# Point mutations in a nanobody designed against an AbiEi family antitoxin

The target was a type IV toxin-antitoxin system AbiEi family antitoxin domain-containing protein from Gammaproteobacteria.

Target sequence: MPEITYSCVEKSYLEVLKEVPKHVSFEHADALLQGLHNLSPRKLDALLKGCFNVKVKRLFFWLAERNQQPWFKYLRPEEYDLGAGKRVVAVDGRLESKWQITVPKEM

Starting nanobody (VHH), numbered sequentially along the chain: QVQLVESGGGLVQSGDSLRLSCTASGRKVRFVDRGWYRQAPGKRRELVADILEDGRTIYADSVKGRFTISRDNTKDTVYLQMNSLKPEDTAVYYCNAFSEEDEYFYWGKGTQVTVSS

In silico complex, binder last:
């Protein structure tokens, strides 16, 4: 029988960000992160180092920082390939200058 | 079984002081950083103060000069001295502690602080 592997919360949240903005709104992703006060820095570090998706990594750091998550300070964004140039994620949004992605103007 | 228990909350008047305590009990774990967060109804949980393993302290701008975080490692306790309290300080206050060994943030259940005019 195939082995069933359960995703950890850290991985599951990054998978949600893949669906932003088409199937998951920025606001929903933000609300989900607000309650994730216990994420493991070691698991996040490993997942972010293995993540190829620049949008997901930039969204993650923007959301984590705006939510003042306690685990944020244990991550070193410079250790993860965040790509170059801006990325348009929110159409007609504002540019979040630190993370170089567009986000909804009201956020 | 690690538990963080806050105490010292209550109802006070504007300008008063309170001292919050947060004591760890249960399985003995070394914590590297300890902190206080607060959450008012309808708002995000926000950082109030951190005290790092090396003793450095970090404060939210809204509380600088009024609040002081300290720790007593012999009692496994962290304190938040809150002076010159304002109605805007009304919130549930949560302590936290990070265990590098467990790779886990432990949180207390919170203590209510209410500051009336």
């Amino acid at each position: 029988m195939p082995e069933i592997t359960y995703s950890c919360v850290e991985k599951s949240y990054l998978e949600v960000l893949k669906e932003v903005p088409k199937h998951v709104s920025f606001e929903h992703a933000d609300a989900l992160l607000q309650g994730l006060h216990n994420l493991s820095p070691r698991k996040l570090d490993a997942l972010l180092k293995g993540c190829f998706n620049v949008k997901v990594k930039r969204l993650f750091f923007w959301l984590a920082e705006r939510n003042q998550q306690p685990w944020f300070k244990y991550l070193r964004p410079e250790e993860y390939d965040l790509g170059a140039g801006k990325r348009v994620v929110a159409v007609d949004g504002r540019l979040e200058s630190k993370w170089q992605i567009t986000v909804p103007k009201e956020m | 079984q690690v538990q963080l228990v806050e105490s010292g909350g209550g109802l006070v008047q504007s300008g008063d002081s309170l001292r919050l305590s947060c004591t760890a009990s249960g399985r003995k774990v070394r914590f590297v950083d300890r902190g206080w967060y607060r959450q008012a109804p309808g708002k995000r949980r926000e950082l109030v103060a951190d005290i790092l393993e090396d003793g450095r302290t970090i404060y939210a701008d809204s509380v600088k000069g009024r609040f002081t975080i300290s720790r007593d490692n012999t009692k496994d306790t962290v304190y938040l001295q809150m002076n010159s309290l304002k109605p805007e300080d009304t919130a549930v206050y949560y302590c936290n502690a990070f265990s590098e060994e467990d790779e886990y943030f432990y949180w207390g259940k919170g203590t209510q602080v209410t500051v009336s005019s």

All structures and outcomes described here were predicted computationally, and none was measured in an experiment.

## 1. Tyr104Glu

Nanobody Tyr104, in CDR3, packed against and hydrogen-bonded to Asn38 in a target loop. The Tyr104Glu variant scored far below the starting design, which remained the incumbent. Glu104 contacted target Ser40 instead, while nanobody Glu103 lost its hydrogen bonds to Ser40 and the Arg42 backbone. Nanobody Trp107 also traded its hydrogen bond to Asn38 for packing. The added carboxylate may have competed with its neighbour for Ser40.

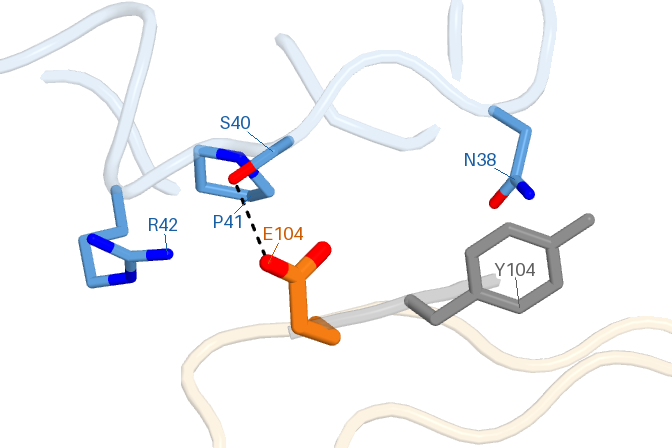
Tyr104Glu near target Asn38, Ser40 and Arg42, with the old side chain in gray, the new one in orange and target residues in blue. Each close-up shows one of several predicted models, with close polar atoms joined by dashes; the description keeps to bonds found in a majority of the models.

## 2. Phe105Ser

The ring of CDR3 residue Phe105 lay against target Pro41, Pro70, Trp71 and Tyr74. With serine here, the variant scored far below the incumbent. It could not be placed reliably on the target, probably because so small a side chain left this largely nonpolar patch unfilled.

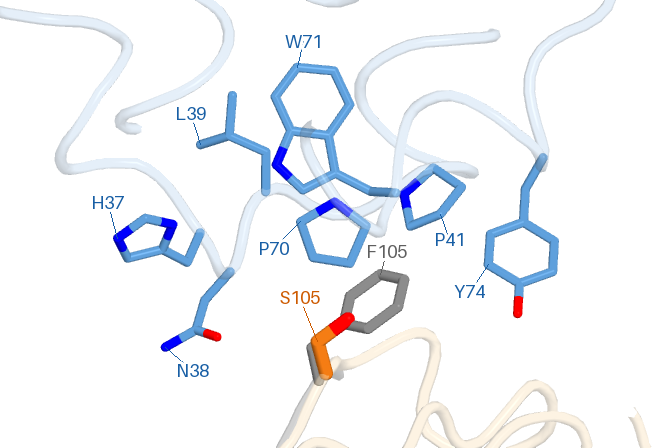
Phe105Ser with target Pro41, Pro70, Trp71 and Tyr74.

## 3. Asp33Ser

In CDR1, Asp33 formed a salt bridge with target Lys73 and a hydrogen bond with Tyr74. Replacing it with serine gave a variant that scored below the incumbent. Ser33 kept the hydrogen bond but could not pair with the lysine's charge, which likely accounted for the decline. Nanobody Trp107 also lost its hydrogen bond to the target His37 backbone.

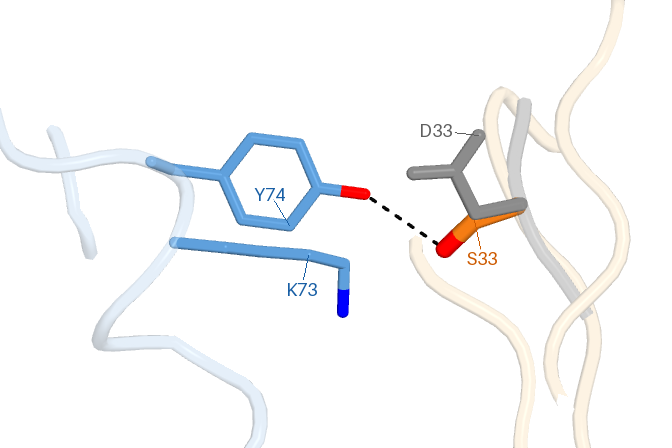
Asp33Ser beside target Lys73 and Tyr74.

## 4. Asp50Trp

Asp50, in CDR2, made another salt bridge to target Lys73. Its tryptophan variant scored far below the incumbent. Trp50 packed against target Pro70 and Lys73, but nanobody Glu103 lost its hydrogen bonds to Ser40 and the Arg42 backbone. The bulky indole may have shifted the nanobody enough to disturb these distant contacts.

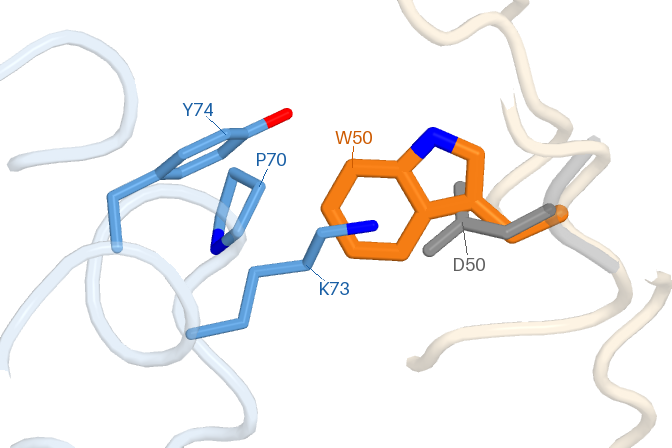
Asp50Trp near target Pro70, Lys73 and Tyr74.

## 5. Phe98Leu

CDR3 residue Phe98 rested on target Pro41 and Tyr74, both in helices. Mutation to leucine left the variant scoring far below the incumbent. Leu98 reached only Tyr74. The salt bridge from nanobody Asp33 to Lys73 disappeared, as did the hydrogen bonds from nanobody Glu103 to Ser40 and the Arg42 backbone. A side chain spanning both target residues seemed to steady the surrounding interface.

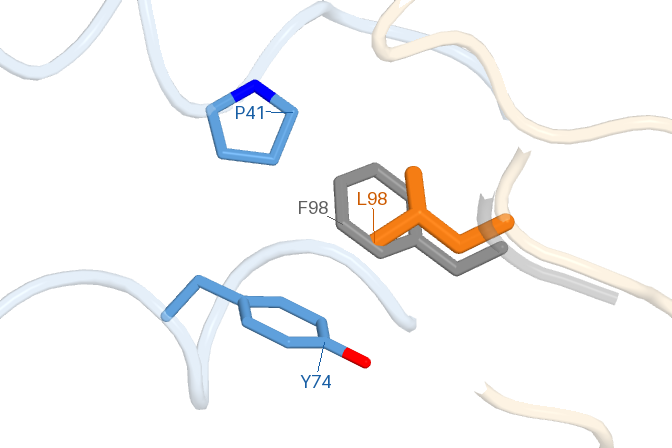
Phe98Leu with target Pro41 and Tyr74.

## 6. Asp33Met

Methionine replaced nanobody Asp33, the polar partner of target Lys73 and Tyr74. This variant scored far below the incumbent. No dependable binding arrangement was predicted. Methionine lacks a charge and forms hydrogen bonds poorly, so it presumably preserved neither of the aspartate's interactions.

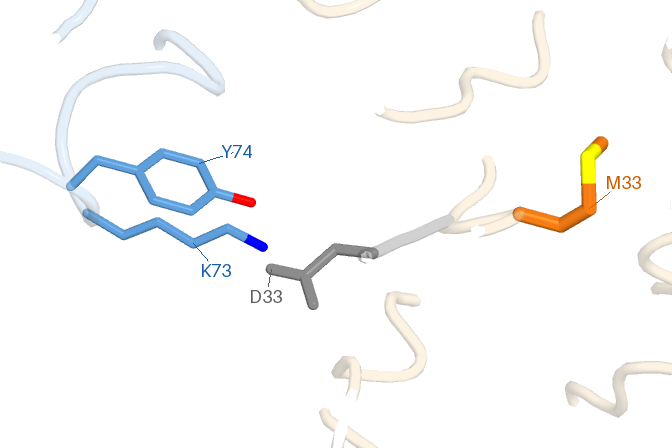
Asp33Met near target Lys73 and Tyr74, with the variant superimposed on the earlier design's pose.

## 7. Glu103Asp

Glu103, in CDR3, hydrogen-bonded to target Ser40 and the Arg42 backbone, and both packed against and formed a salt bridge with Arg42. The Glu103Asp variant scored above the incumbent and replaced it. Asp103 retained all these interactions and added packing against Ser40, while nanobody Arg44 gained packing against target Asn67. Being one methylene shorter, aspartate probably held the same charge more snugly and with less flexibility.

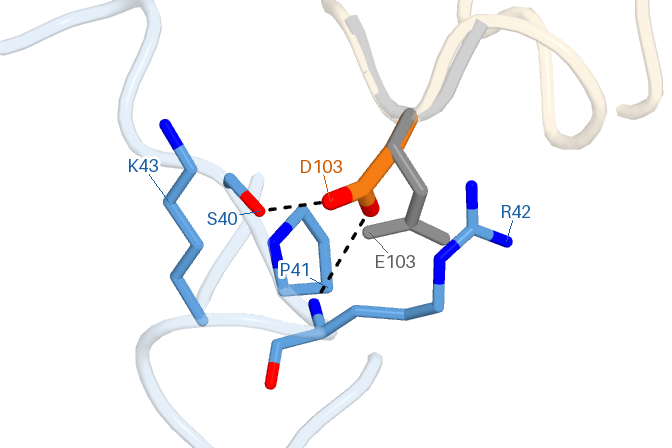
Glu103Asp beside target Ser40, Pro41, Arg42 and Lys43.

## 8. Phe98Arg

In the new incumbent, arginine was substituted for nanobody Phe98, whose ring spanned target Pro41 and Tyr74. The result scored below the incumbent. The long Arg98 side chain still packed against both, which may explain why it fared less badly than leucine. However, its positive charge lay near target Arg42, a likely source of repulsion, and nanobody Asp33 lost its salt bridge to Lys73.

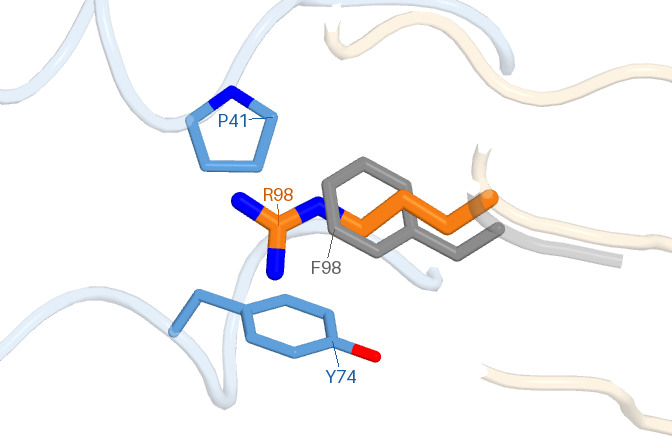
Phe98Arg with target Pro41 and Tyr74.

## 9. Asp50Leu

Leucine took the place of nanobody Asp50, which paired with target Lys73. The variant scored about level with the incumbent and was not carried forward. Leu50 packed against the lysine, apparently making up for the lost salt bridge. Tryptophan's poor showing here therefore seemed to reflect size more than loss of charge.

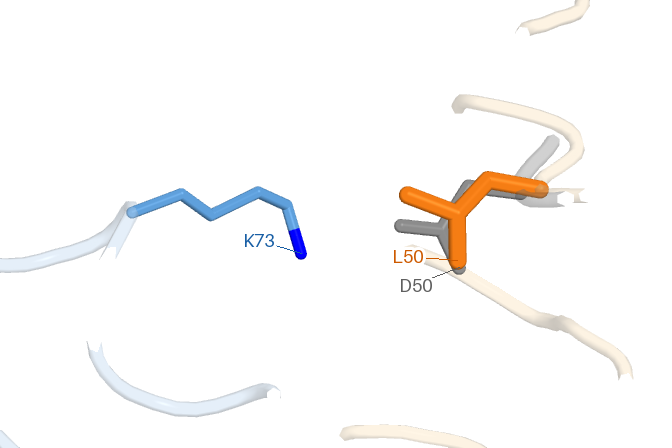
Asp50Leu beside target Lys73.

## 10. Glu100Pro

Glu100, in CDR3, contacted the target only through a backbone hydrogen bond to Arg42. Proline at this position scored much the same as the incumbent, which was retained. Pro100 preserved that bond, suggesting that the glutamate side chain contributed little and that the loop could accommodate proline's restricted geometry.

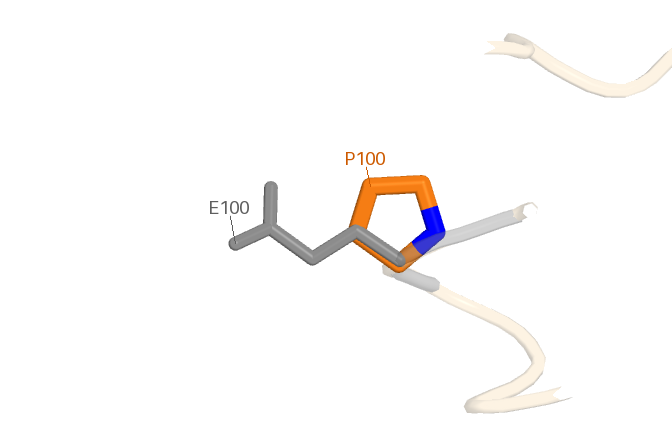
Glu100Pro, with no target residue near enough to be drawn.

## 11. Phe98Val

Nanobody Phe98, which bridged target Pro41 and Tyr74, was next mutated to valine. The variant scored far below the incumbent, and its position on the target was uncertain. Valine is shorter even than leucine and probably could not span the two residues, indicating that hydrophobicity alone was insufficient.

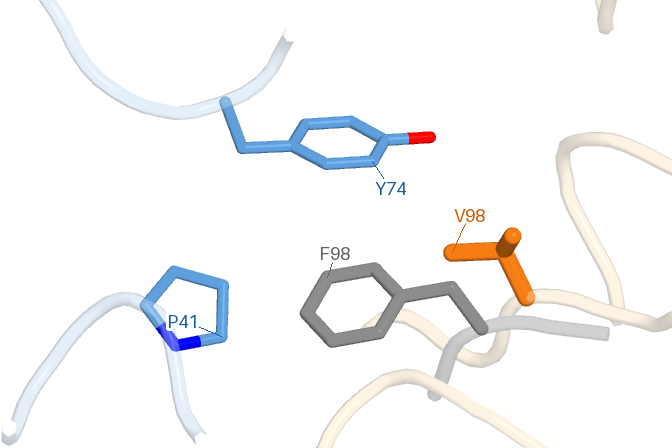
Phe98Val with target Pro41 and Tyr74.

## 12. Asp33Phe

This mutation put phenylalanine in place of nanobody Asp33 and its polar contacts with target Lys73 and Tyr74. It scored far below the incumbent. Phe33 packed against both residues but made neither the salt bridge nor the hydrogen bond. Taken with serine and methionine, this suggested that both bonds mattered and that packing could not replace them.

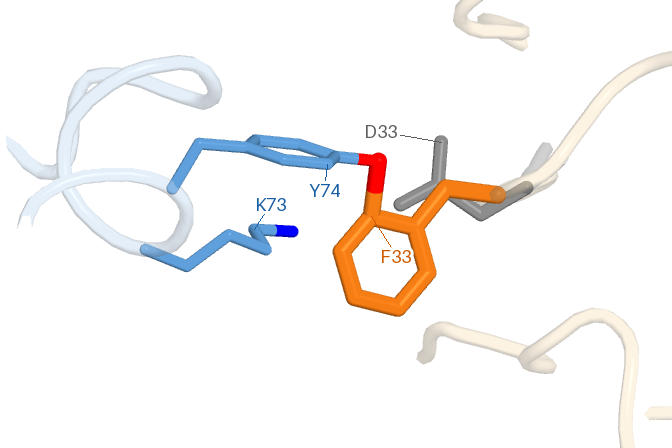
Asp33Phe beside target Lys73 and Tyr74.

## 13. Phe105His

Nanobody Phe105, seated against target Pro41, Pro70, Trp71 and Tyr74, was changed to histidine. The variant scored on a par with the incumbent and was not adopted. His105 kept the packing with Pro70, Trp71 and Tyr74 and exchanged Pro41 for Asn38. Given the serine result, the site appeared to need a flat ring but to tolerate some polarity.

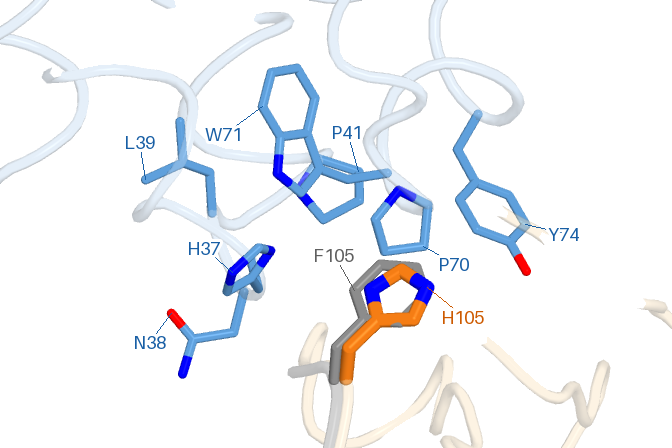
Phe105His among target Asn38, Pro41, Pro70, Trp71 and Tyr74.

## 14. Tyr104Asn

Asparagine replaced nanobody Tyr104, which packed against and hydrogen-bonded to target Asn38. Scoring neither clearly above nor below the incumbent, the variant did not displace it. Asn104 only grazed Asn38, so the tyrosine's contacts seemed dispensable. The earlier glutamate had more likely done harm by disturbing its neighbours than by removing the ring.

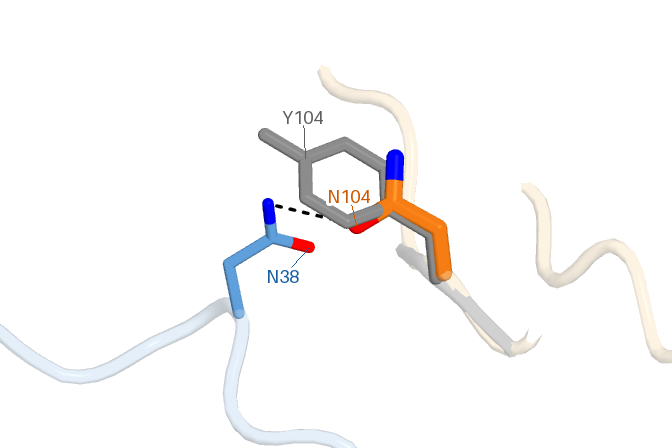
Tyr104Asn near target Asn38.

## 15. Asp103Ile

Nanobody Asp103, with its hydrogen bonds to target Ser40 and the Arg42 backbone and its salt bridge to Arg42, was mutated to isoleucine. This variant scored far below the incumbent. Only packing against Arg42 survived. A hydrocarbon side chain can neither accept hydrogen bonds nor balance a charge, which probably explained the drop.

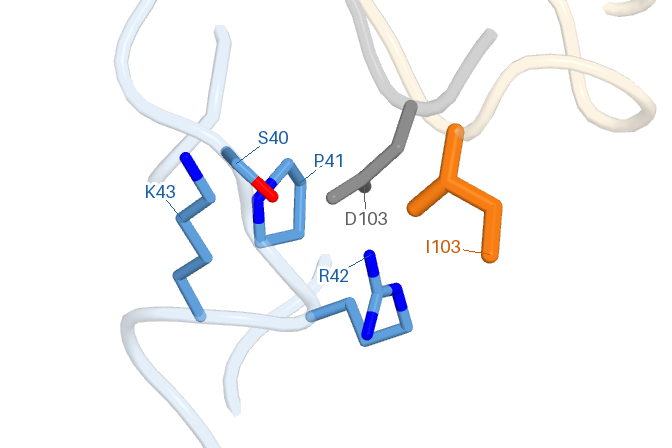
Asp103Ile beside target Ser40, Pro41, Arg42 and Lys43.

## 16. Leu52Phe

Leu52, in CDR2, made only marginal contact with target Lys73. The phenylalanine variant scored above the incumbent and took its place. Phe52 packed against Lys73, and both salt bridges to that lysine persisted. Nanobody Asp33 gained packing against target Tyr74, while nanobody Phe105 lost contact with Pro41. The larger ring likely helped by covering the lysine without displacing its acidic partners.

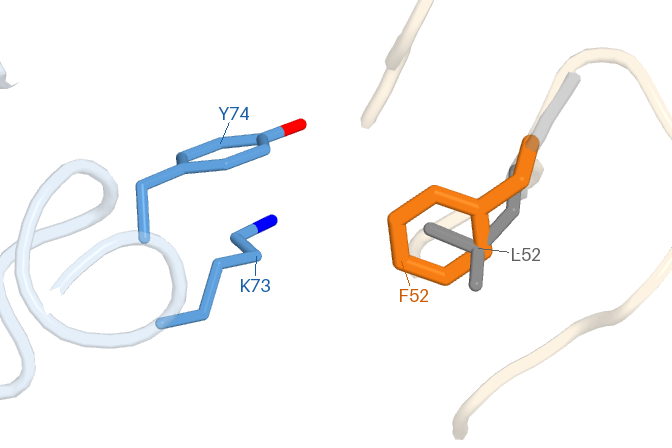
Leu52Phe near target Lys73 and Tyr74.

## Final design and the target's predicted preferences

The best design carried Glu103Asp and Leu52Phe. It scored far above the starting nanobody, and its interface was predicted with confidence.

Final sequence: QVQLVESGGGLVQSGDSLRLSCTASGRKVRFVDRGWYRQAPGKRRELVADIFEDGRTIYADSVKGRFTISRDNTKDTVYLQMNSLKPEDTAVYYCNAFSEEDDYFYWGKGTQVTVSS

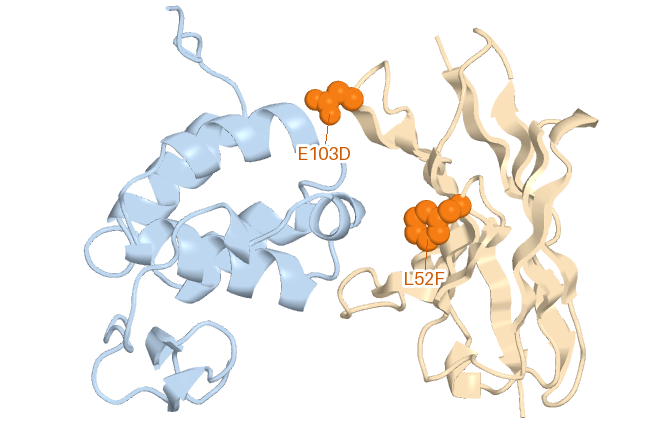
The final complex, with the target in pale blue, the nanobody in pale orange and the side chains that differ from the start as orange spheres.

The predictions favored an acidic side chain at nanobody position 103, preferably aspartate, to engage target Ser40 and Arg42. They also favored aspartate at 33 for target Lys73 and Tyr74, with phenylalanine at 52 packing against the same lysine. Between these charged sites, the target preferred rings: phenylalanine at nanobody position 98 across Pro41 and Tyr74, and phenylalanine or histidine at 105 against Pro70, Trp71 and Tyr74. Nanobody framework residues Tyr37, Arg44, Arg45, Leu47 and Trp107 also made contacts, but their preferences were not tested.

Nanobody positions 50, 100 and 104 were more permissive, accepting leucine, proline and asparagine, respectively. The predictions argued against nonpolar residues at 33 or 103, loss of the charge at 33, loss of the ring at 98 or 105, a positive charge at 98, a residue as bulky as tryptophan at 50, and a second carboxylate at 104.